# Changes to a minibinder against a Planctomycetota thioredoxin

The binder covered a surface where a short helix lay between two loops, one offering an aspartate and the other exposed backbone, with a tryptophan nearby. This surface belonged to thiol reductase thioredoxin from a Planctomycetota bacterium. All structures and binding outcomes here were computed, and none was measured in an assay.

Target sequence: MAQTQTKLAFRCPGCGGVNRLDPGRLAHGPKCGRCSTPLDTSGAPLDLDDAELERLVRSSPVPVLVDLWAPWCGPCRMVAPIVDQVARAHAGRLITVKIDTDQHPRTMAQLGARGIPAFALYRGGALFAQRSGAMPRPELETWVRSALA

Starting binder sequence: GEEERREVEEAIAEAEAAAGQDNAFAPYKVAWVLVRRLVEKNPGDRELARREREVLKAMLAEGRRLGTMENNIEMLEFHIREKEALLQ

Predicted starting complex, target first:
Amino acid sequence: MAQTQTKLAFRCPGCGGVNRLDPGRLAHGPKCGRCSTPLDTSGAPLDLDDAELERLVRSSPVPVLVDLWAPWCGPCRMVAPIVDQVARAHAGRLITVKIDTDQHPRTMAQLGARGIPAFALYRGGALFAQRSGAMPRPELETWVRSALA
Amino acid sequence: GEEERREVEEAIAEAEAAAGQDNAFAPYKVAWVLVRRLVEKNPGDRELARREREVLKAMLAEGRRLGTMENNIEMLEFHIREKEALLQ
Repeated sequence: MAQTQTKLAFRCPGCGGVNRLDPGRLAHGPKCGRCSTPLDTSGAPLDLDDAELERLVRSSPVPVLVDLWAPWCGPCRMVAPIVDQVARAHAGRLITVKIDTDQHPRTMAQLGARGIPAFALYRGGALFAQRSGAMPRPELETWVRSALA
Repeated sequence: GEEERREVEEAIAEAEAAAGQDNAFAPYKVAWVLVRRLVEKNPGDRELARREREVLKAMLAEGRRLGTMENNIEMLEFHIREKEALLQ
């Protein structure tokens, strides 16, 4: 019995539009349906500002993971490769965003975060969960999967 | 410029209004980011450097009261020492 395939979601780097694609289209160099910019389907974390994140959260059909960091933060840099690994493992099913809080402090303020590293998961246009502190990959994976269910 | 200075003072006022509350750390982070940008654009301006030091000290006090992570405390302490050395 064939299952209905879940569409994958990717943010356009040109216009910020969220594009939904069938998995079979990934190998064919997909382009944004709105502006024709080639889409990055790797799942790599996106470096966004506060306003770009807000628009993404409102429009994303998949959960959004946010990594709040700053250049001075040693533990943030230690967790960055773990965030990258988890982001790529869920390409199309999770959109991962990095917010440099030294440049873009308002998301951290809206979340009431008391320091960094801090993380937020959004689902359905709303905050689903948040937590603070660096974590090993299995812990981040488990936490992210809670929003994927 | 004059508009940027006004924005800084508005952010500081917002942070001061939140002082003592559970949400006070993040408004001070906003204020600090804005004043630091202005200091970086005006590296000899001692008044701006004093303003940044005031914001950092208030932010540190709130971070300690609220129990923020130690790496955040250490970095705030570093920045305060840097500004104190500059201002002597």

Each design was made from the running best, initially the starting binder.

## Design 1: valine 33 to isoleucine, arginine 36 to asparagine, arginine 37 to leucine

This design came out far behind in the prediction. On the binder's second helix, Val33 had rested against target Asp102 and Pro105, Arg36 had formed a salt bridge with Asp102, and Arg37 had hydrogen-bonded to the target's Gln103 backbone. No reliable pose emerged, perhaps because both arginines were gone, though the changes were not separated.

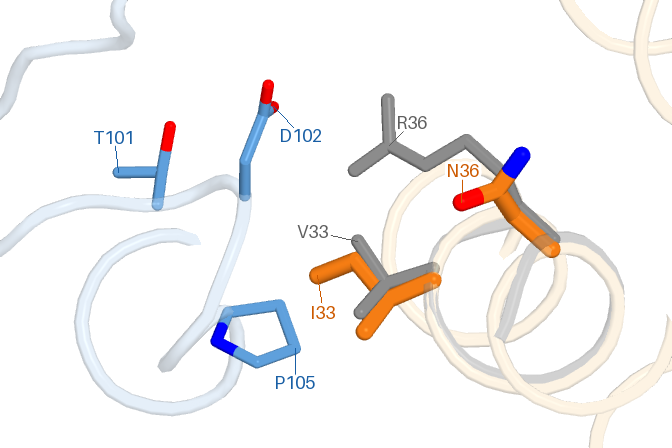
Valine 33 to isoleucine and arginine 36 to asparagine, overlaid on the earlier pose, with old side chains gray, new ones orange, and target Thr101, Asp102 and Pro105 blue. Throughout, dashed lines are the polar contacts of just the one model drawn; the description keeps to bonds found in a majority of the models.

## Design 2: phenylalanine 25 to lysine, asparagine 72 to leucine, methionine 75 to tyrosine

Predicted affinity decreased sharply. Binder Phe25 had lain against target Met108 and Arg114, where a lysine might be repelled by the arginine. On the binder's fourth helix, Asn72 and Met75 had touched target Trp72. The new contacts were uncertain, and any of the changes could have been responsible.

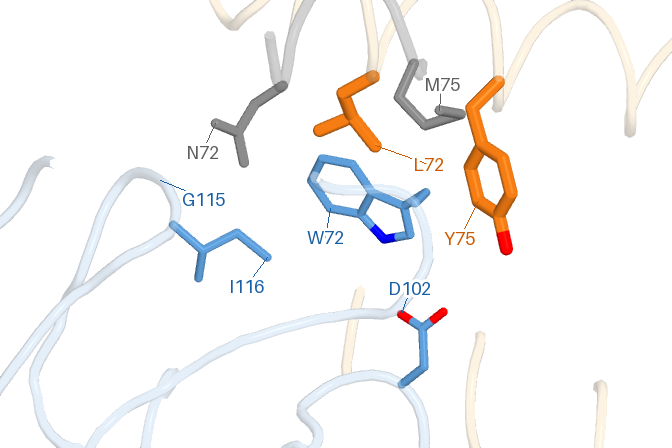
Asparagine 72 to leucine and methionine 75 to tyrosine, with target Trp72, Asp102, Gly115 and Ile116.

## Design 3: alanine 26 to asparagine, arginine 36 to histidine, threonine 68 to valine

The combination underperformed in silico and could not be placed reliably. Binder Ala26 had sat against target Ala109, possibly with little spare room. Binder Thr68 had hydrogen-bonded to the target's Arg114 backbone, and valine lacks threonine's hydroxyl. Either change, or the loss of binder Arg36, might have mattered.

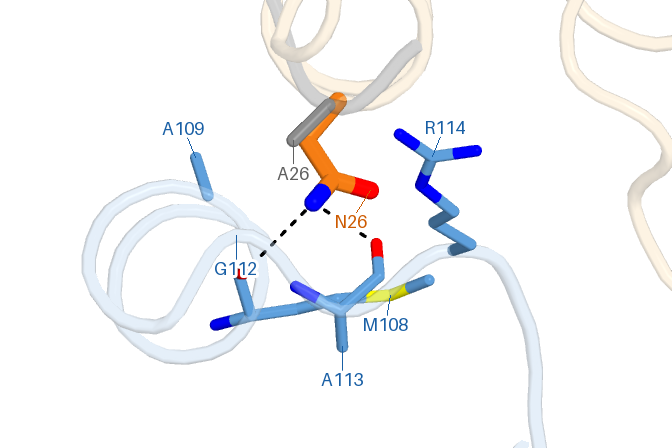
Alanine 26 to asparagine, with target Met108, Ala109 and Gly112.

## Design 4: asparagine 72 to valine

With this change alone, the binder was predicted to bind much worse. Its Asn72 had nestled against target Trp72 and Gly115 and hydrogen-bonded to the Ile116 backbone. A valine side chain cannot make that bond, which may explain why no dependable complex appeared.

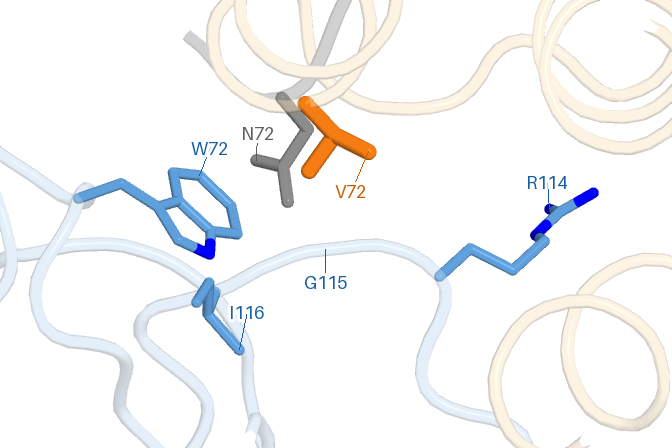
Asparagine 72 to valine, with target Trp72, Gly115 and Ile116.

## Design 5: aspartate 22 to methionine, valine 30 to isoleucine, arginine 37 to glutamate

These changes left the design far behind in the prediction, its placement unclear. Binder Asp22 had only grazed target Arg114, while binder Val30 had leaned on target Pro105 and Arg106. Glutamate reversed the charge at binder position 37 and removed a hydrogen-bond donor to target Gln103, one possible cause among several.

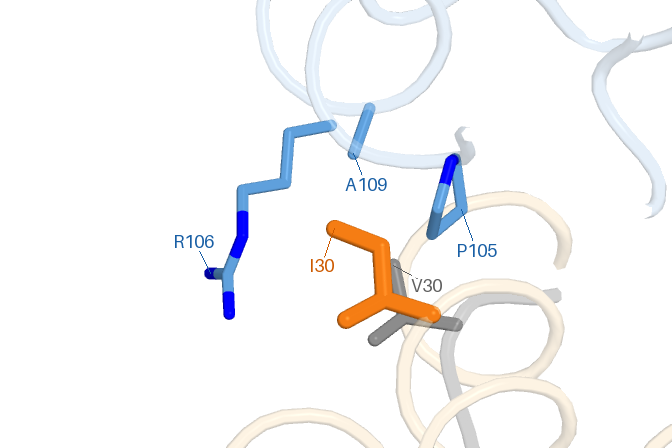
Valine 30 to isoleucine, with target Pro105, Arg106 and Ala109.

## Design 6: asparagine 72 to alanine

Predicted affinity decreased, and the pose was uncertain. Alanine was unlikely to crowd the target, so the simplest explanation, shared with valine, was loss of the amide that bonded to target Ile116.

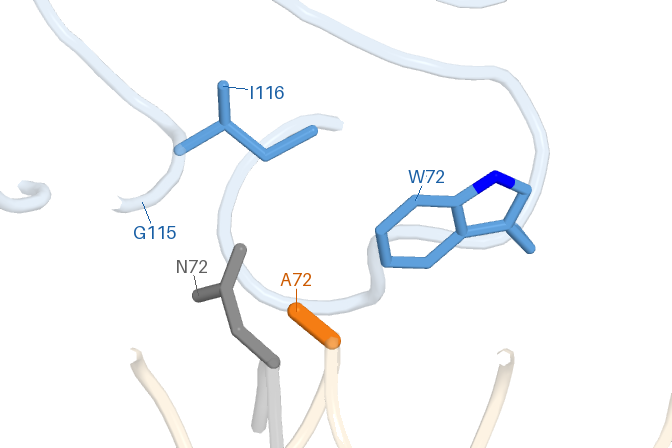
Asparagine 72 to alanine, with target Trp72, Gly115 and Ile116.

## Design 7: leucine 34 to glutamine

This design underperformed heavily in silico and had no settled pose. Binder Leu34 had made only glancing contact with target Arg106, so the contacts did not explain a loss this large.

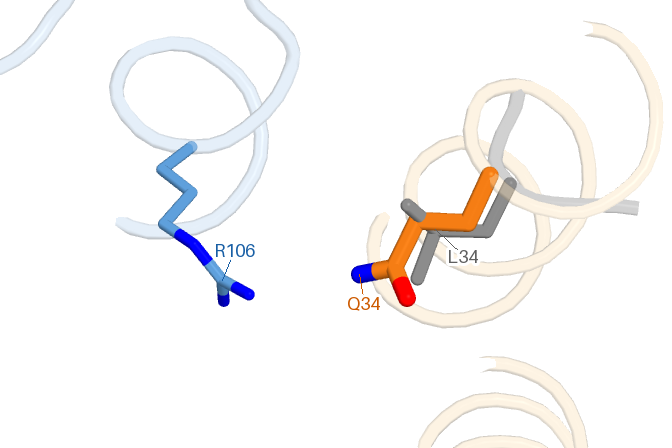
Leucine 34 to glutamine, with target Arg106.

## Design 8: arginine 36 to histidine

The binder was predicted to bind far worse, with no trustworthy placement. Histidine is shorter than arginine and mostly neutral, so it probably could not keep the salt bridge to target Asp102. Why the loss was milder in Design 3, which included this change, remained unclear.

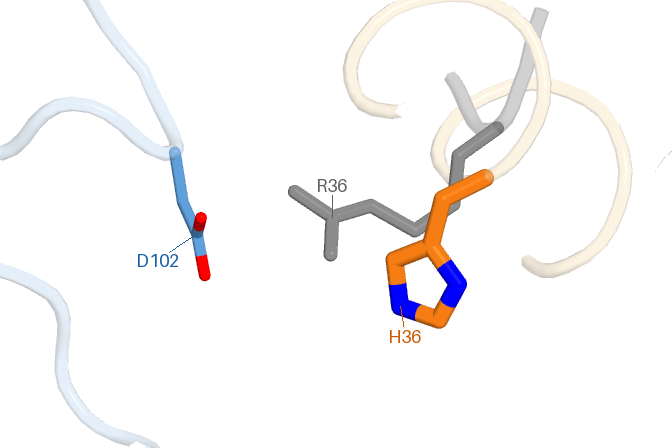
Arginine 36 to histidine, with target Asp102.

## Design 9: arginine 36 to leucine

Predicted affinity decreased steeply, and the interface was unresolved. Leucine suits a helix but offers target Asp102 no charge. Together with histidine, it suggested that this position needed a long, positive side chain.

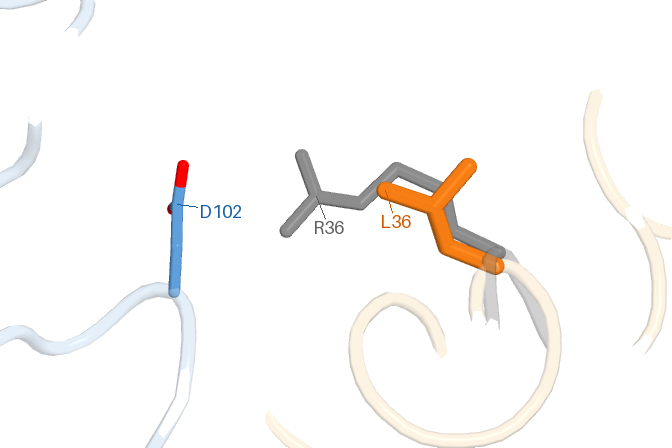
Arginine 36 to leucine, overlaid on the earlier pose, with target Asp102.

## Design 10: lysine 29 to serine

Serine came out far behind in the prediction. Binder Lys29 had stretched along target Thr101 and Met108 while pairing its charge with Asp102. Short, neutral serine probably could do neither, although its own contacts could not be assigned.

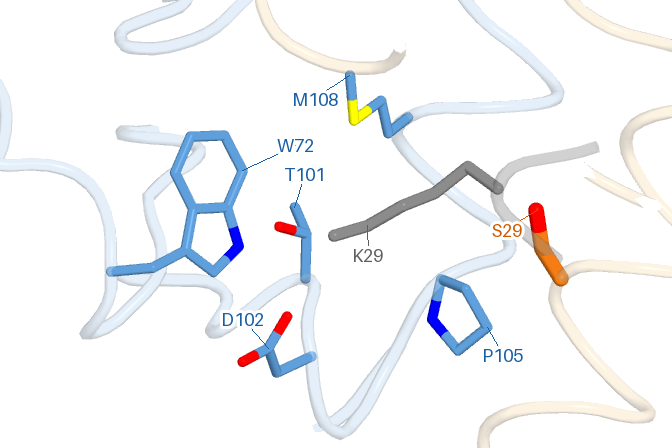
Lysine 29 to serine, with target Thr101, Asp102 and Met108.

## Design 11: methionine 69 to leucine

This design was predicted to bind worse, and its pose was doubtful. From a binder loop, Met69 had draped over target Gly115, Ile116 and Pro117. Leucine is also hydrophobic, but its branched shape may have followed that surface less well than flexible methionine.

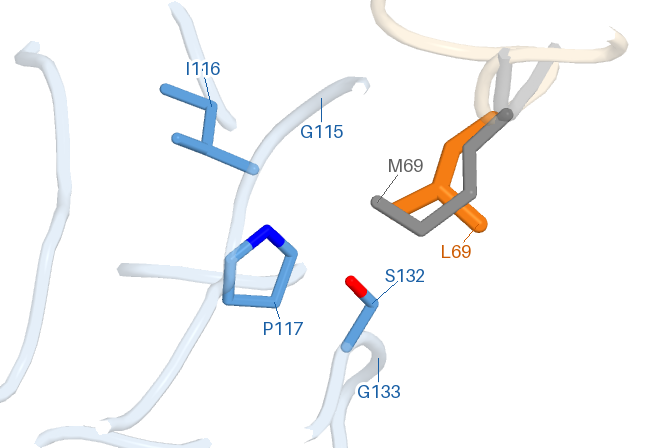
Methionine 69 to leucine, with target Gly115, Ile116 and Pro117.

## Design 12: leucine 66 to isoleucine

Predicted affinity increased, making this the running best. On the binder's third helix, both residues lay against target Arg114 and hydrogen-bonded to it through their own backbone. The unchanged contacts did not explain the gain, though isoleucine's branching nearer the backbone may have fitted better.

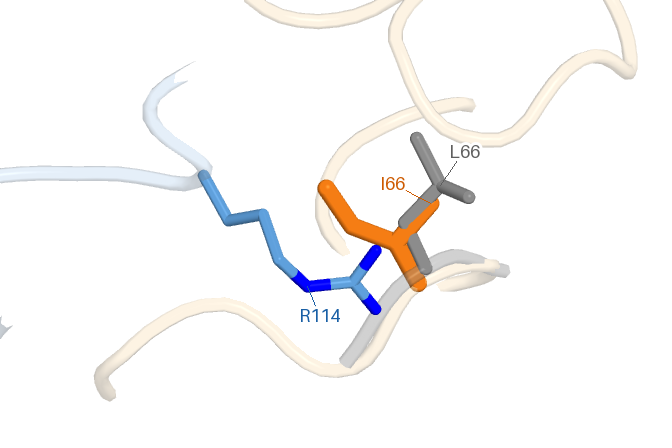
Leucine 66 to isoleucine, with target Arg114.

## Design 13: proline 27 to glutamate, isoleucine 66 to glutamate, asparagine 71 to histidine

This design outperformed the running best in silico, and all three changes were carried forward. Binder Glu27 brushed target Ala109, whereas proline had made no lasting contact. Binder Glu66 still touched target Arg114 but lost the backbone hydrogen bond. Binder His71, like asparagine, met target Pro75 and bonded to the Ile116 backbone.

Elsewhere, binder Asp22 gained a salt bridge with target Arg114, and binder Ala26 and Met69 reached target Gly112 and Gly133, respectively. Removing a proline may have let the second helix settle, but no single change could be credited.

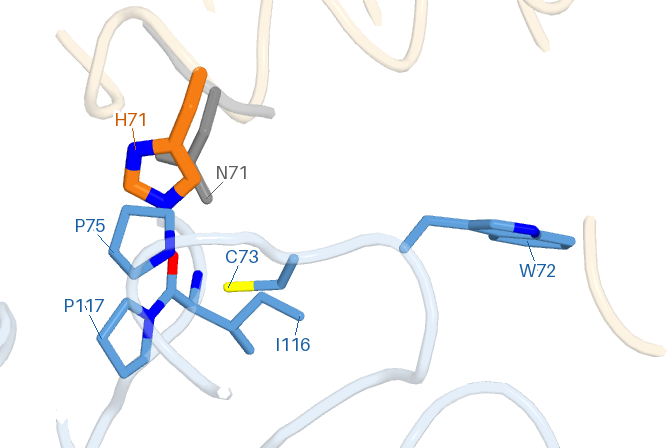
Asparagine 71 to histidine, with target Trp72, Pro75 and Ile116.

## Design 14: asparagine 72 to leucine

A large decrease in predicted affinity followed, with no convincing pose. In the running best, binder Asn72 had touched target Gly115 and bonded to the Ile116 backbone. Leucine is roughly similar in size but nonpolar, again pointing to the hydrogen bond.

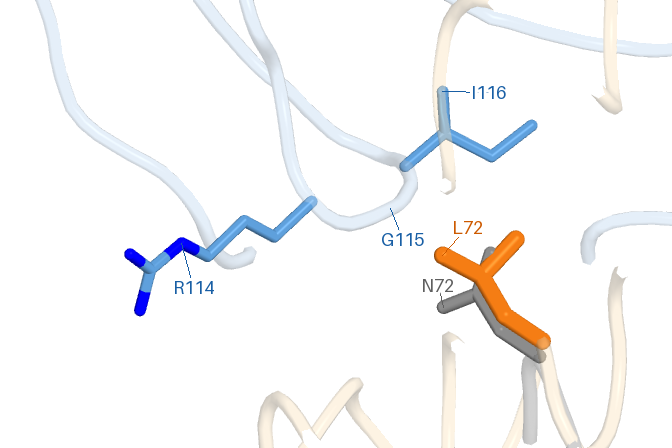
Asparagine 72 to leucine, overlaid on the earlier pose, with target Arg114, Gly115 and Ile116.

## Design 15: valine 33 to phenylalanine

In silico, this design underperformed by a wide margin. Binder Val33 had fitted against target Asp102 and Pro105, between the binder's salt-bridging Lys29 and Arg36. An aromatic ring was probably too bulky there, although no reliable pose showed this.

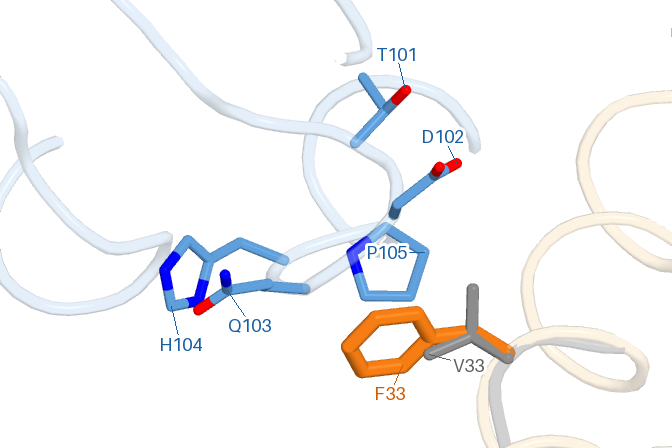
Valine 33 to phenylalanine, overlaid on the earlier pose, with target Asp102, Gln103 and Pro105.

## Design 16: glutamate 66 to isoleucine

The binder was predicted to bind far better and became the running best. Its Ile66 stayed against target Arg114 and recovered the backbone hydrogen bond, while its Lys29 regained contact with target Met108. Glutamate might seem the natural partner for arginine, but a hydrocarbon against arginine's long stem may have positioned the backbone better. Design 13 had therefore probably gained despite Glu66.

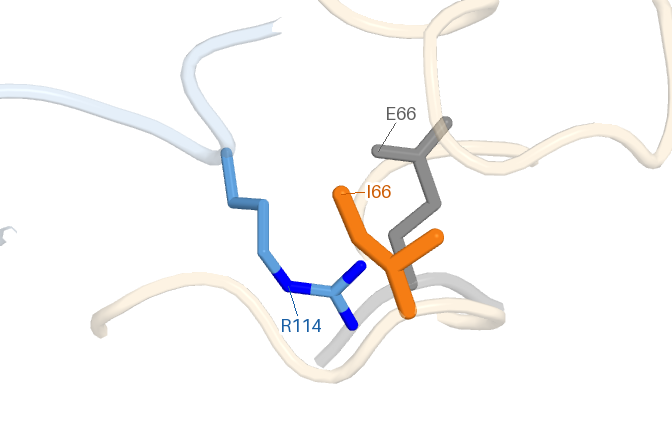
Glutamate 66 to isoleucine, with target Arg114.

## Design 17: aspartate 22 to tyrosine, valine 30 to tyrosine, asparagine 72 to leucine

This combination came out far behind in the prediction, its contacts undefined. It removed binder Asp22's salt bridge to target Arg114 and put a large ring where binder Val30 had met target Pro105 and Arg106. Asparagine 72 to leucine had already been costly alone, so the tyrosines' share was unknown.

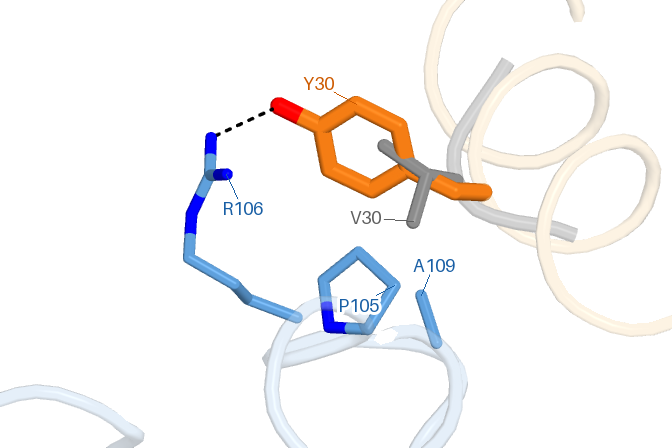
Valine 30 to tyrosine, with target Pro105, Arg106 and Ala109.

## What this target wanted from a binder

Design 16 was the overall best, with a confidently modelled interface and much higher predicted affinity than the start. It carried proline 27 to glutamate, leucine 66 to isoleucine and asparagine 71 to histidine.

Final binder sequence: GEEERREVEEAIAEAEAAAGQDNAFAEYKVAWVLVRRLVEKNPGDRELARREREVLKAMLAEGRRIGTMEHNIEMLEFHIREKEALLQ

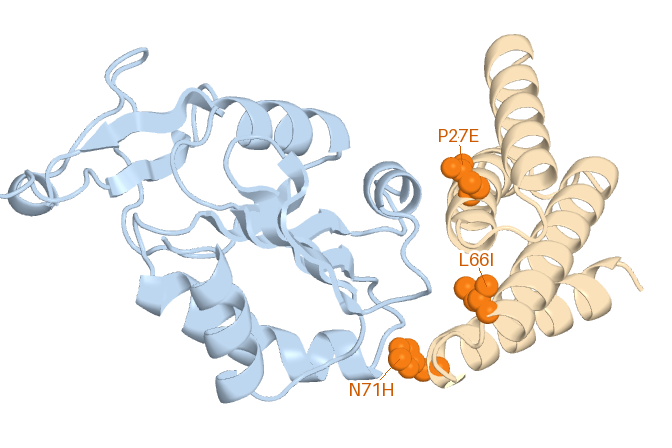
The final complex, with the target pale blue, the binder pale orange and side chains differing from the start as orange spheres.

Around target Asp102, the predictions favored long, positive side chains at binder positions 29 and 36, with compact Val33 between them. Binder Phe25, Ala26 and Val30 supplied a nonpolar face for the target helix, although none was varied alone.

Along the target loop from Arg114 to Pro117, they favored hydrophobic Ile66, flexible Met69 and hydrogen-bonding Asn72 on the binder. Binder Glu27 and His71 were supported only as a pair.

The predictions argued against removing the binder's charge at 29 or 36, and against phenylalanine at 33, glutamine at 34, glutamate at 66, leucine at 69 or a nonpolar residue at 72.